The target is a SUF system NifU family Fe-S cluster assembly protein from a Verrucomicrobiota bacterium. Its site is mostly helical, combining the helix near the N-terminus with two later helical segments and neighbouring loops. The binder is a nanobody of 113 residues, numbered sequentially along its chain. All structures and binding effects described here come from prediction, and none from measurement.

Target sequence: MMDIDELYQSIILDHSKRPRNFGELPPPATKGEGYNPACGDEVTVFVKEAPDHTVEQIRFTGQACAICMASTSLMTTQVKGKTVADALKLKESFVQFLTTEAEPPKGLGNLLALSGVKKFPQRLKCATLGWHAFSEALKNARD

Starting nanobody: QVQLQESGGGLVQPGGSLRLSCAASGTTFEILFRGWYRQAPGKERELVASIFFAGRAVYAESVEGRFTISRDNVKNTLYLQMNSLKPEDTAMYYCRDYIYDSWGQGTQVTVSS

In silico complex, binder last:
Amino acid sequence: MMDIDELYQSIILDHSKRPRNFGELPPPATKGEGYNPACGDEVTVFVKEAPDHTVEQIRFTGQACAICMASTSLMTTQVKGKTVADALKLKESFVQFLTTEAEPPKGLGNLLALSGVKKFPQRLKCATLGWHAFSEALKNARD
Amino acid sequence: QVQLQESGGGLVQPGGSLRLSCAASGTTFEILFRGWYRQAPGKERELVASIFFAGRAVYAESVEGRFTISRDNVKNTLYLQMNSLKPEDTAMYYCRDYIYDSWGQGTQVTVSS
């Protein structure tokens, strides 16, 4: 049985090399952008909301470090089909998990693979950039 | 593509020490997913040491306690400190990046009495 560190690394490598939901969505999907000028990470997240305010479709593009790519890929798998409200709660839970010493909250699933970010505070931006782009896409849909 | 450059190999007597370095270039990002491998003449390439994202290191049983892997994320450099070297450690040592699936050219370590 694979130990937890080996499992978590394999999830990160998989999602960075084979990102899920990679690509663009045409209008009426909205988009949000994330850019980290310190390292040049950039992502664009495309979201289409259903009339009931669930995340109907989500995709992303970008050029970024392995942590950013994996986090954004994992995000797309976790938020698809959730209501916008629940997806934003998940974002908040994930950010709190990375920035505090609290026990991991329920419902993070494979996002737990990013727990190593706690040891690299400078990688917090990498791990959250896609999530902020997702929030921006949702804001742009309401304008 | 990422380019890896190993250095620090050489000829050393049994019981000696060497420190290998692997510098990474060709990307603006820190390379966090690397390991050290070696290949002795007539043998297959084998893992020597790797470091997980969260920082736990793993070692081949034959080198545990004698070798230490570390990384300097600012310099984008991976190190292998090799102490108490034995003739059996004689090999070409390679750095590997797991994200880009790249290998360096290697640095020769020779331990002889």

At the start, the binder's F33 in CDR1 and F53 in CDR2 share a hydrophobic patch around target I12 and I67. CDR2 also faces the target's acidic D3, D5 and E6, while CDR3 lies against its L13 and K17. Each variant is made from the incumbent, the best design so far, and compared with it.

Y98V/D101P, in CDR3, is predicted to be strongly deleterious. In the incumbent, Y98 rests on target L13 and its backbone hydrogen-bonds to target K17, which also forms a salt bridge with binder D101. The variant cannot be placed reliably. Losing the ring, losing the charge or constraining the loop with proline could each be responsible.

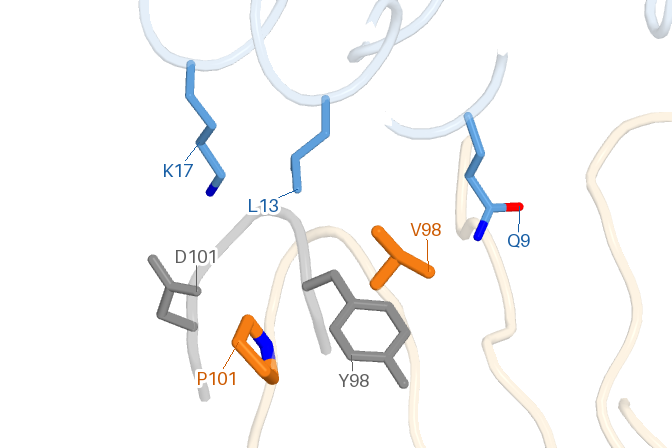
Y98V/D101P near target Q9, L13 and K17, with old side chains gray, new ones orange and target residues blue. These views use one predicted model apiece and draw its polar contacts as dashes; the text goes by what most predictions agree on, which may be fewer bonds.

F29L, in CDR1, is predicted to be neutral, and the incumbent stays. The phenylalanine lies against target D41, A64 and C65, whereas leucine meets C39 and R123. Binder E30 gives up its salt bridge to target R123 but hydrogen-bonds to the backbone of A66, and binder L32 and R71 reach target F120. The loop seems to trade one set of contacts for a comparable one.

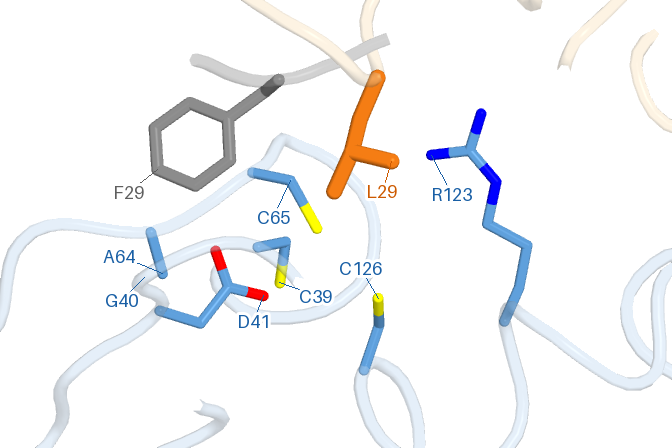
F29L with target C39, D41, A64, C65 and R123.

Y98F scores below the incumbent. Phenylalanine keeps both the contact with target L13 and the backbone hydrogen bond to K17. Only the hydroxyl is gone, and the contacts do not explain why that matters.

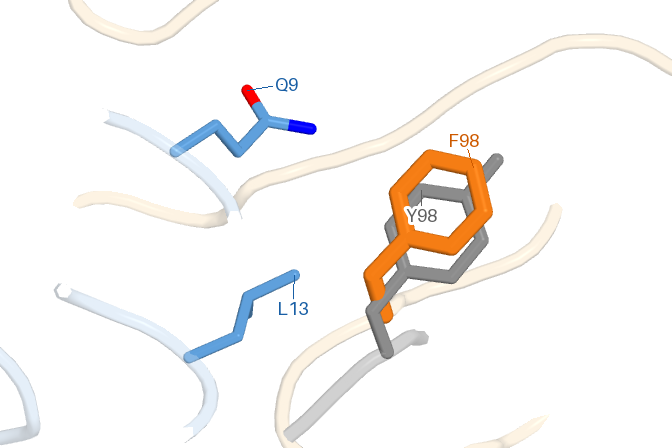
Y98F beside target Q9 and L13.

F52Q, in CDR2, brings a large predicted loss. The original ring lies across target D5, E6 and Q9, and with glutamine no dependable binding mode emerges. Although these target residues are polar, their side-chain carbons offer a surface that a nonpolar group may cover better than a flexible amide.

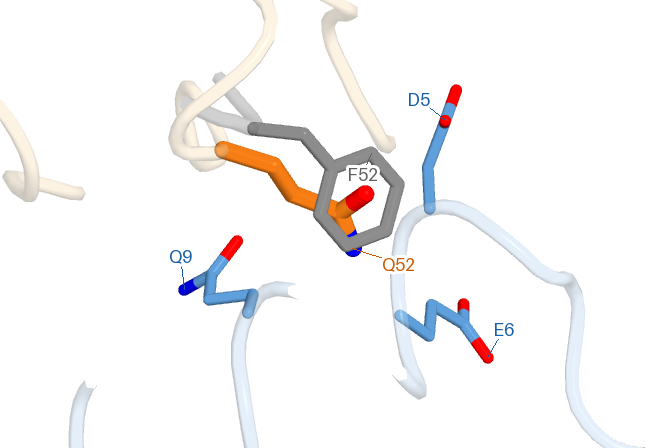
F52Q facing target D5, E6 and Q9.

F52L is predicted to be harmless, though no improvement, so phenylalanine remains. Leucine covers the same target D5, E6 and Q9, and binder A54 now touches D5 as well. An aromatic ring appears dispensable here.

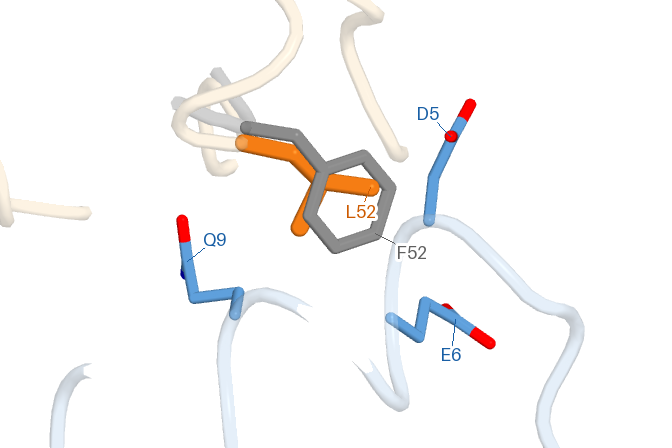
F52L facing target D5, E6 and Q9.

F52V is predicted to be harmful. The shorter valine keeps target Q9 but no longer reaches D5 or E6. Taken with glutamine and leucine, this suggests that the position needs both nonpolar character and enough length to span that stretch of helix.

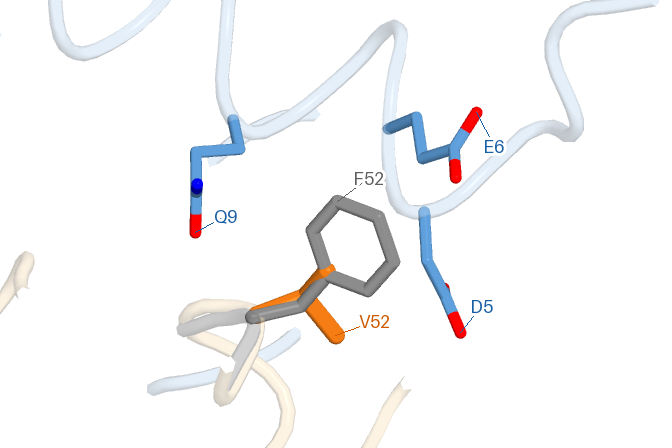
F52V facing target D5, E6 and Q9.

A54G/V58K, also in CDR2, is predicted to be beneficial and becomes the incumbent. V58 has no lasting contact with the target, while lysine forms a salt bridge with its E6. The backbone hydrogen bond from A54 to target K119 gives way to a glancing contact of glycine with G116 and K119, and binder F53 loses its backbone bond to target Q9. The new charge pair is a plausible source of the gain, but glycine may also ease the loop's turn, and neither change is tested alone.

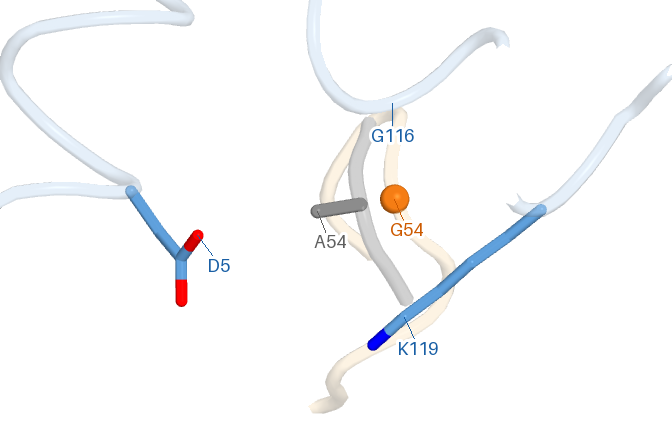
The A54G change of A54G/V58K, near target D5, G116 and K119.

R56S gives a further predicted gain and is carried forward. Arginine forms salt bridges with target D3 and D5. Serine hydrogen-bonds to both, stays snug against D5 and adds a backbone hydrogen bond to it, while the bond from binder F53 to target Q9 returns. The small hydroxyl side chain probably lets the loop settle more closely, which can be worth more than exposed salt bridges made by a long, mobile residue.

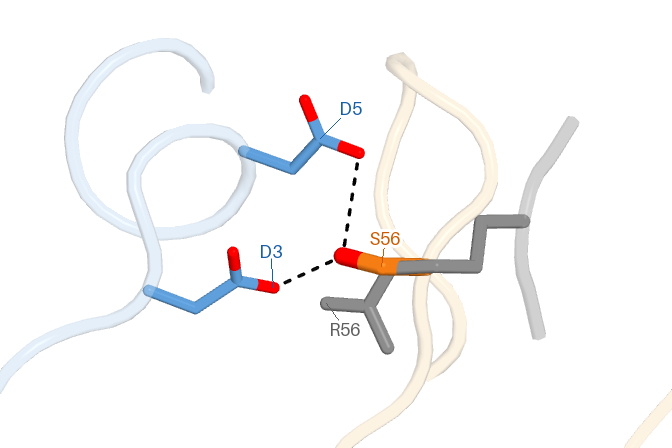
R56S beside target D3 and D5.

E30I/I99T scores below this new incumbent. Here binder E30 hydrogen-bonds to target Q122 and holds R123 through a salt bridge and a backbone bond, whereas isoleucine merely leans on R123. In CDR3, I99 sits against target L13 and A66, which the smaller, more polar threonine only grazes. Binder R71 gains contact with target F120, but the bond from F53 to target Q9 disappears. Either change could account for the loss.

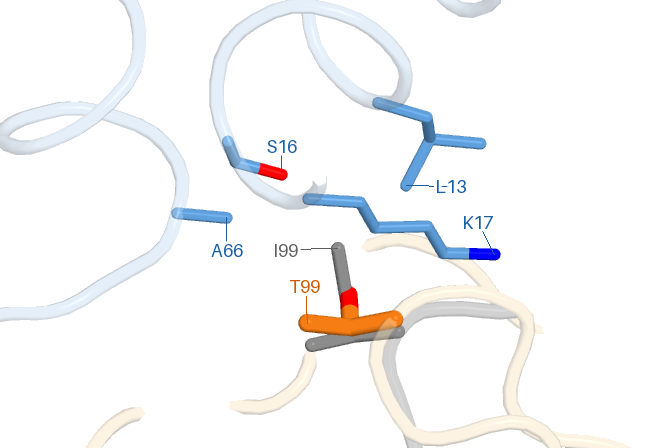
The I99T change of E30I/I99T, near target L13, S16, K17 and A66.

For S56N/K58R, the prediction is a large loss. Asparagine still hydrogen-bonds to target D5, but lacks serine's bond to D3 and its backbone bond to D5. Arginine pairs with both D3 and E6 on the target, where lysine pairs with E6 alone, and binder F53 again loses its bond to target Q9. The added salt bridge evidently does not make up for the rest, although the blame cannot be assigned to one change.

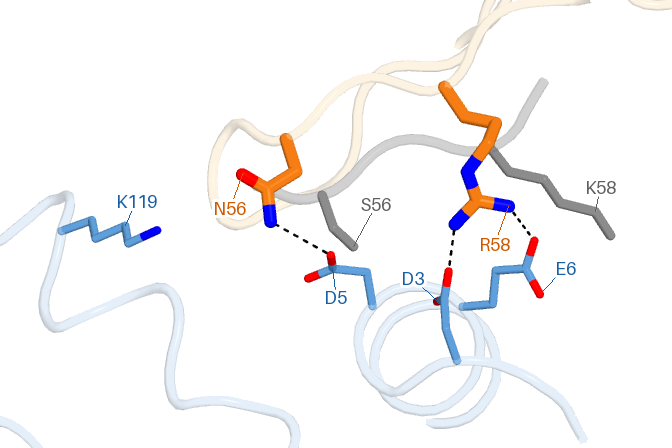
S56N/K58R with target D3, D5, E6 and K119.

G54N is predicted to be very harmful. In the current incumbent, the glycine backbone hydrogen-bonds to target K119, and asparagine bonds to D5 instead. Its neighbours suffer too: S56 loses its bond to target D3 and its backbone bond to D5, and F53 loses its bond to target Q9. A side chain larger than alanine seems to shift the loop, costing more than its own new bond returns.

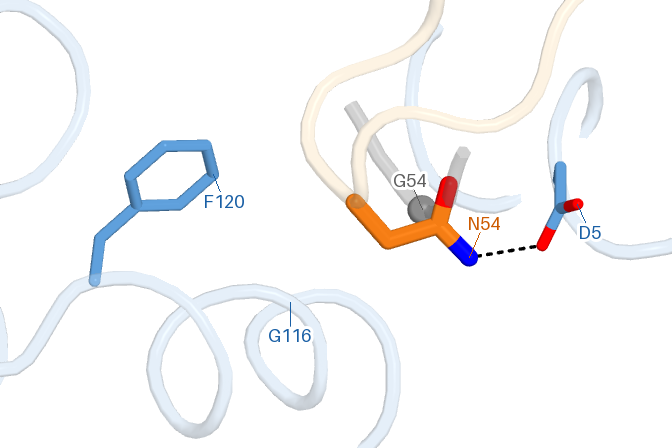
G54N near target D5, G116 and F120.

S56Q scores far below the incumbent. Serine's close hydrogen bonding with target D3 and D5 is replaced by no trustworthy arrangement of the complex. Size alone is an incomplete explanation, since earlier designs accommodate arginine. Glutamine may fail because it offers neither serine's compact fit nor arginine's attraction to the acidic residues.

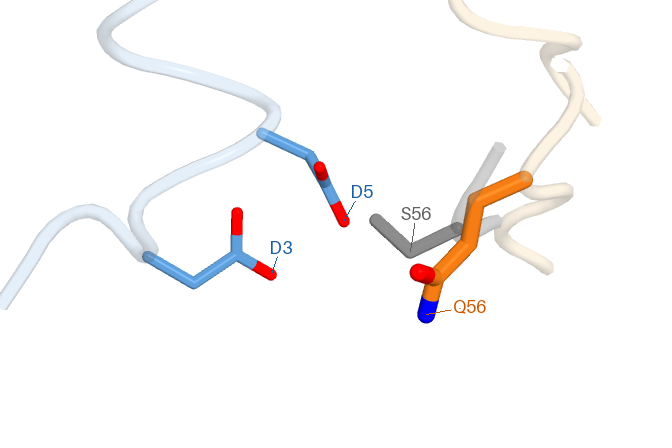
S56Q beside target D3 and D5.

F52V/F53P is predicted to be severely deleterious. Binder F53 normally nestles among target I12, I67, G116, V117 and F120, next to F52 on the target's D5, E6 and Q9, and the variant has no reliable placement. Proline removes both the ring and the backbone NH, which is likely to be costly, but valine at 52 already carries a predicted penalty of its own.

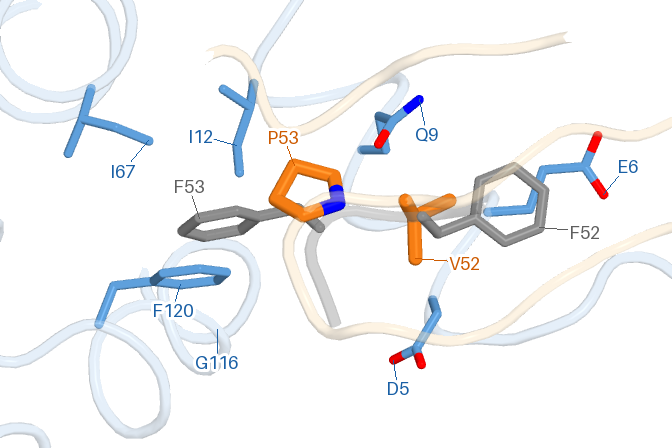
F52V/F53P laid onto the earlier design's pose, with target D5, E6, Q9, I12, I67, G116 and F120.

A large predicted loss also follows L32V/F53Y. Binder L32 touches target F120, which also borders the pocket holding F53, and after the two changes the binding mode is uncertain. A tyrosine hydroxyl may be hard to bury in this nonpolar pocket, and valine may fall short of F120, but the two effects are not separated.

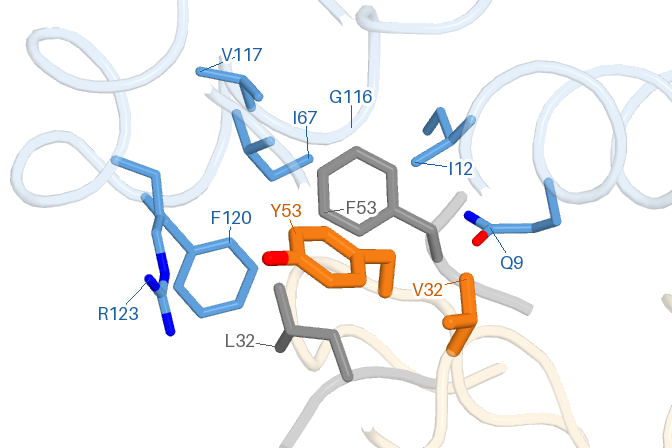
L32V/F53Y with target Q9, I12, I67, G116, V117, F120 and R123.

L32F/F33I, in CDR1, scores well below the incumbent, a large loss. F33 spans target Q9, I12, L13 and I67, while isoleucine retains only Q9 and L13. The new ring at 32 leaves target F120 for I67 and R123, and binder R71 meets F120. Moving the aromatic group by one position apparently fails to restore coverage of the patch, notably at target I12, though either change may contribute.

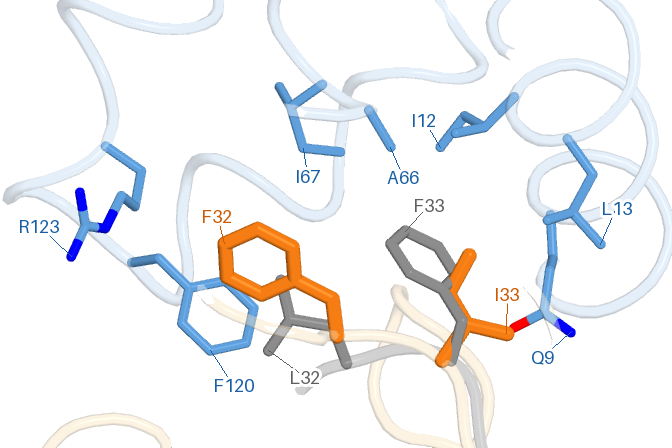
L32F/F33I with target Q9, I12, L13, I67, F120 and R123.

G54Y/G55Y is predicted to be highly deleterious. G54 bonds to target K119 through its backbone, and G55 only brushes D5 and K119. With tyrosines in their place, the nanobody finds no convincing position on the target. The rings may crowd the interface or prevent a turn that relies on glycine's flexibility.

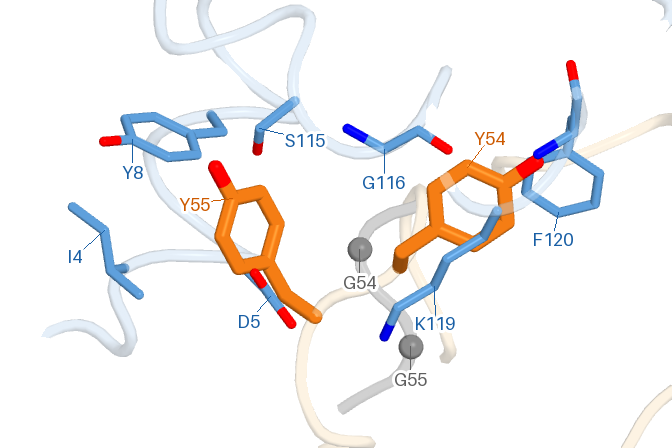
G54Y/G55Y laid onto the earlier design's pose, with target D5, Y8, G116, K119 and F120.

The best design overall carries A54G/R56S/V58K, all in CDR2. It is predicted to be a large improvement on the start, and its modelled interface is of moderate confidence.

Final nanobody: QVQLQESGGGLVQPGGSLRLSCAASGTTFEILFRGWYRQAPGKERELVASIFFGGSAKYAESVEGRFTISRDNVKNTLYLQMNSLKPEDTAMYYCRDYIYDSWGQGTQVTVSS

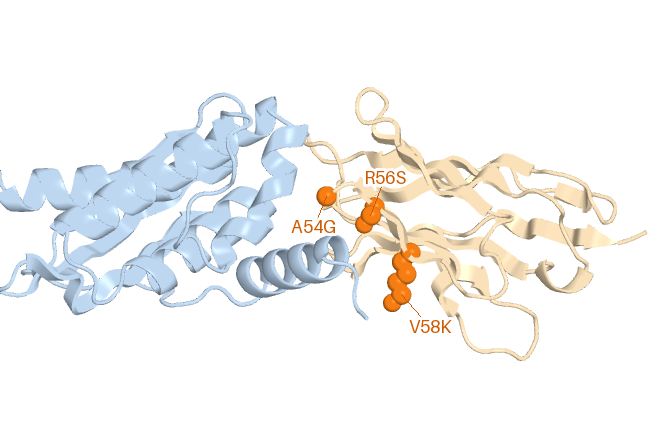
The final complex, with the target pale blue, the binder pale orange and side chains that differ from the start as orange spheres.

On this target, the predictions favor a hydrophobic core bordered by closely fitted polar contacts. Binder F33 and F53 cover the patch around target I12 and I67 and are best kept, although they are only ever changed alongside other residues. Position 52 needs a long nonpolar side chain, phenylalanine or leucine, rather than valine or glutamine. Toward the target's acidic N-terminus, the favored combination is glycines at 54 and 55, serine at 56 for target D3 and D5, and lysine at 58 for target E6.

Around the rim, the predictions prefer tyrosine to phenylalanine at 98 and accept leucine at 29. On the weaker evidence of paired changes, they support keeping binder E30 for target Q122 and R123, L32 for F120, I99 for L13 and A66, and D101 for K17. They argue against bulk in the CDR2 turn, amides at 54 or 56, and any new polar contact that comes at the expense of the loop's backbone hydrogen bonds.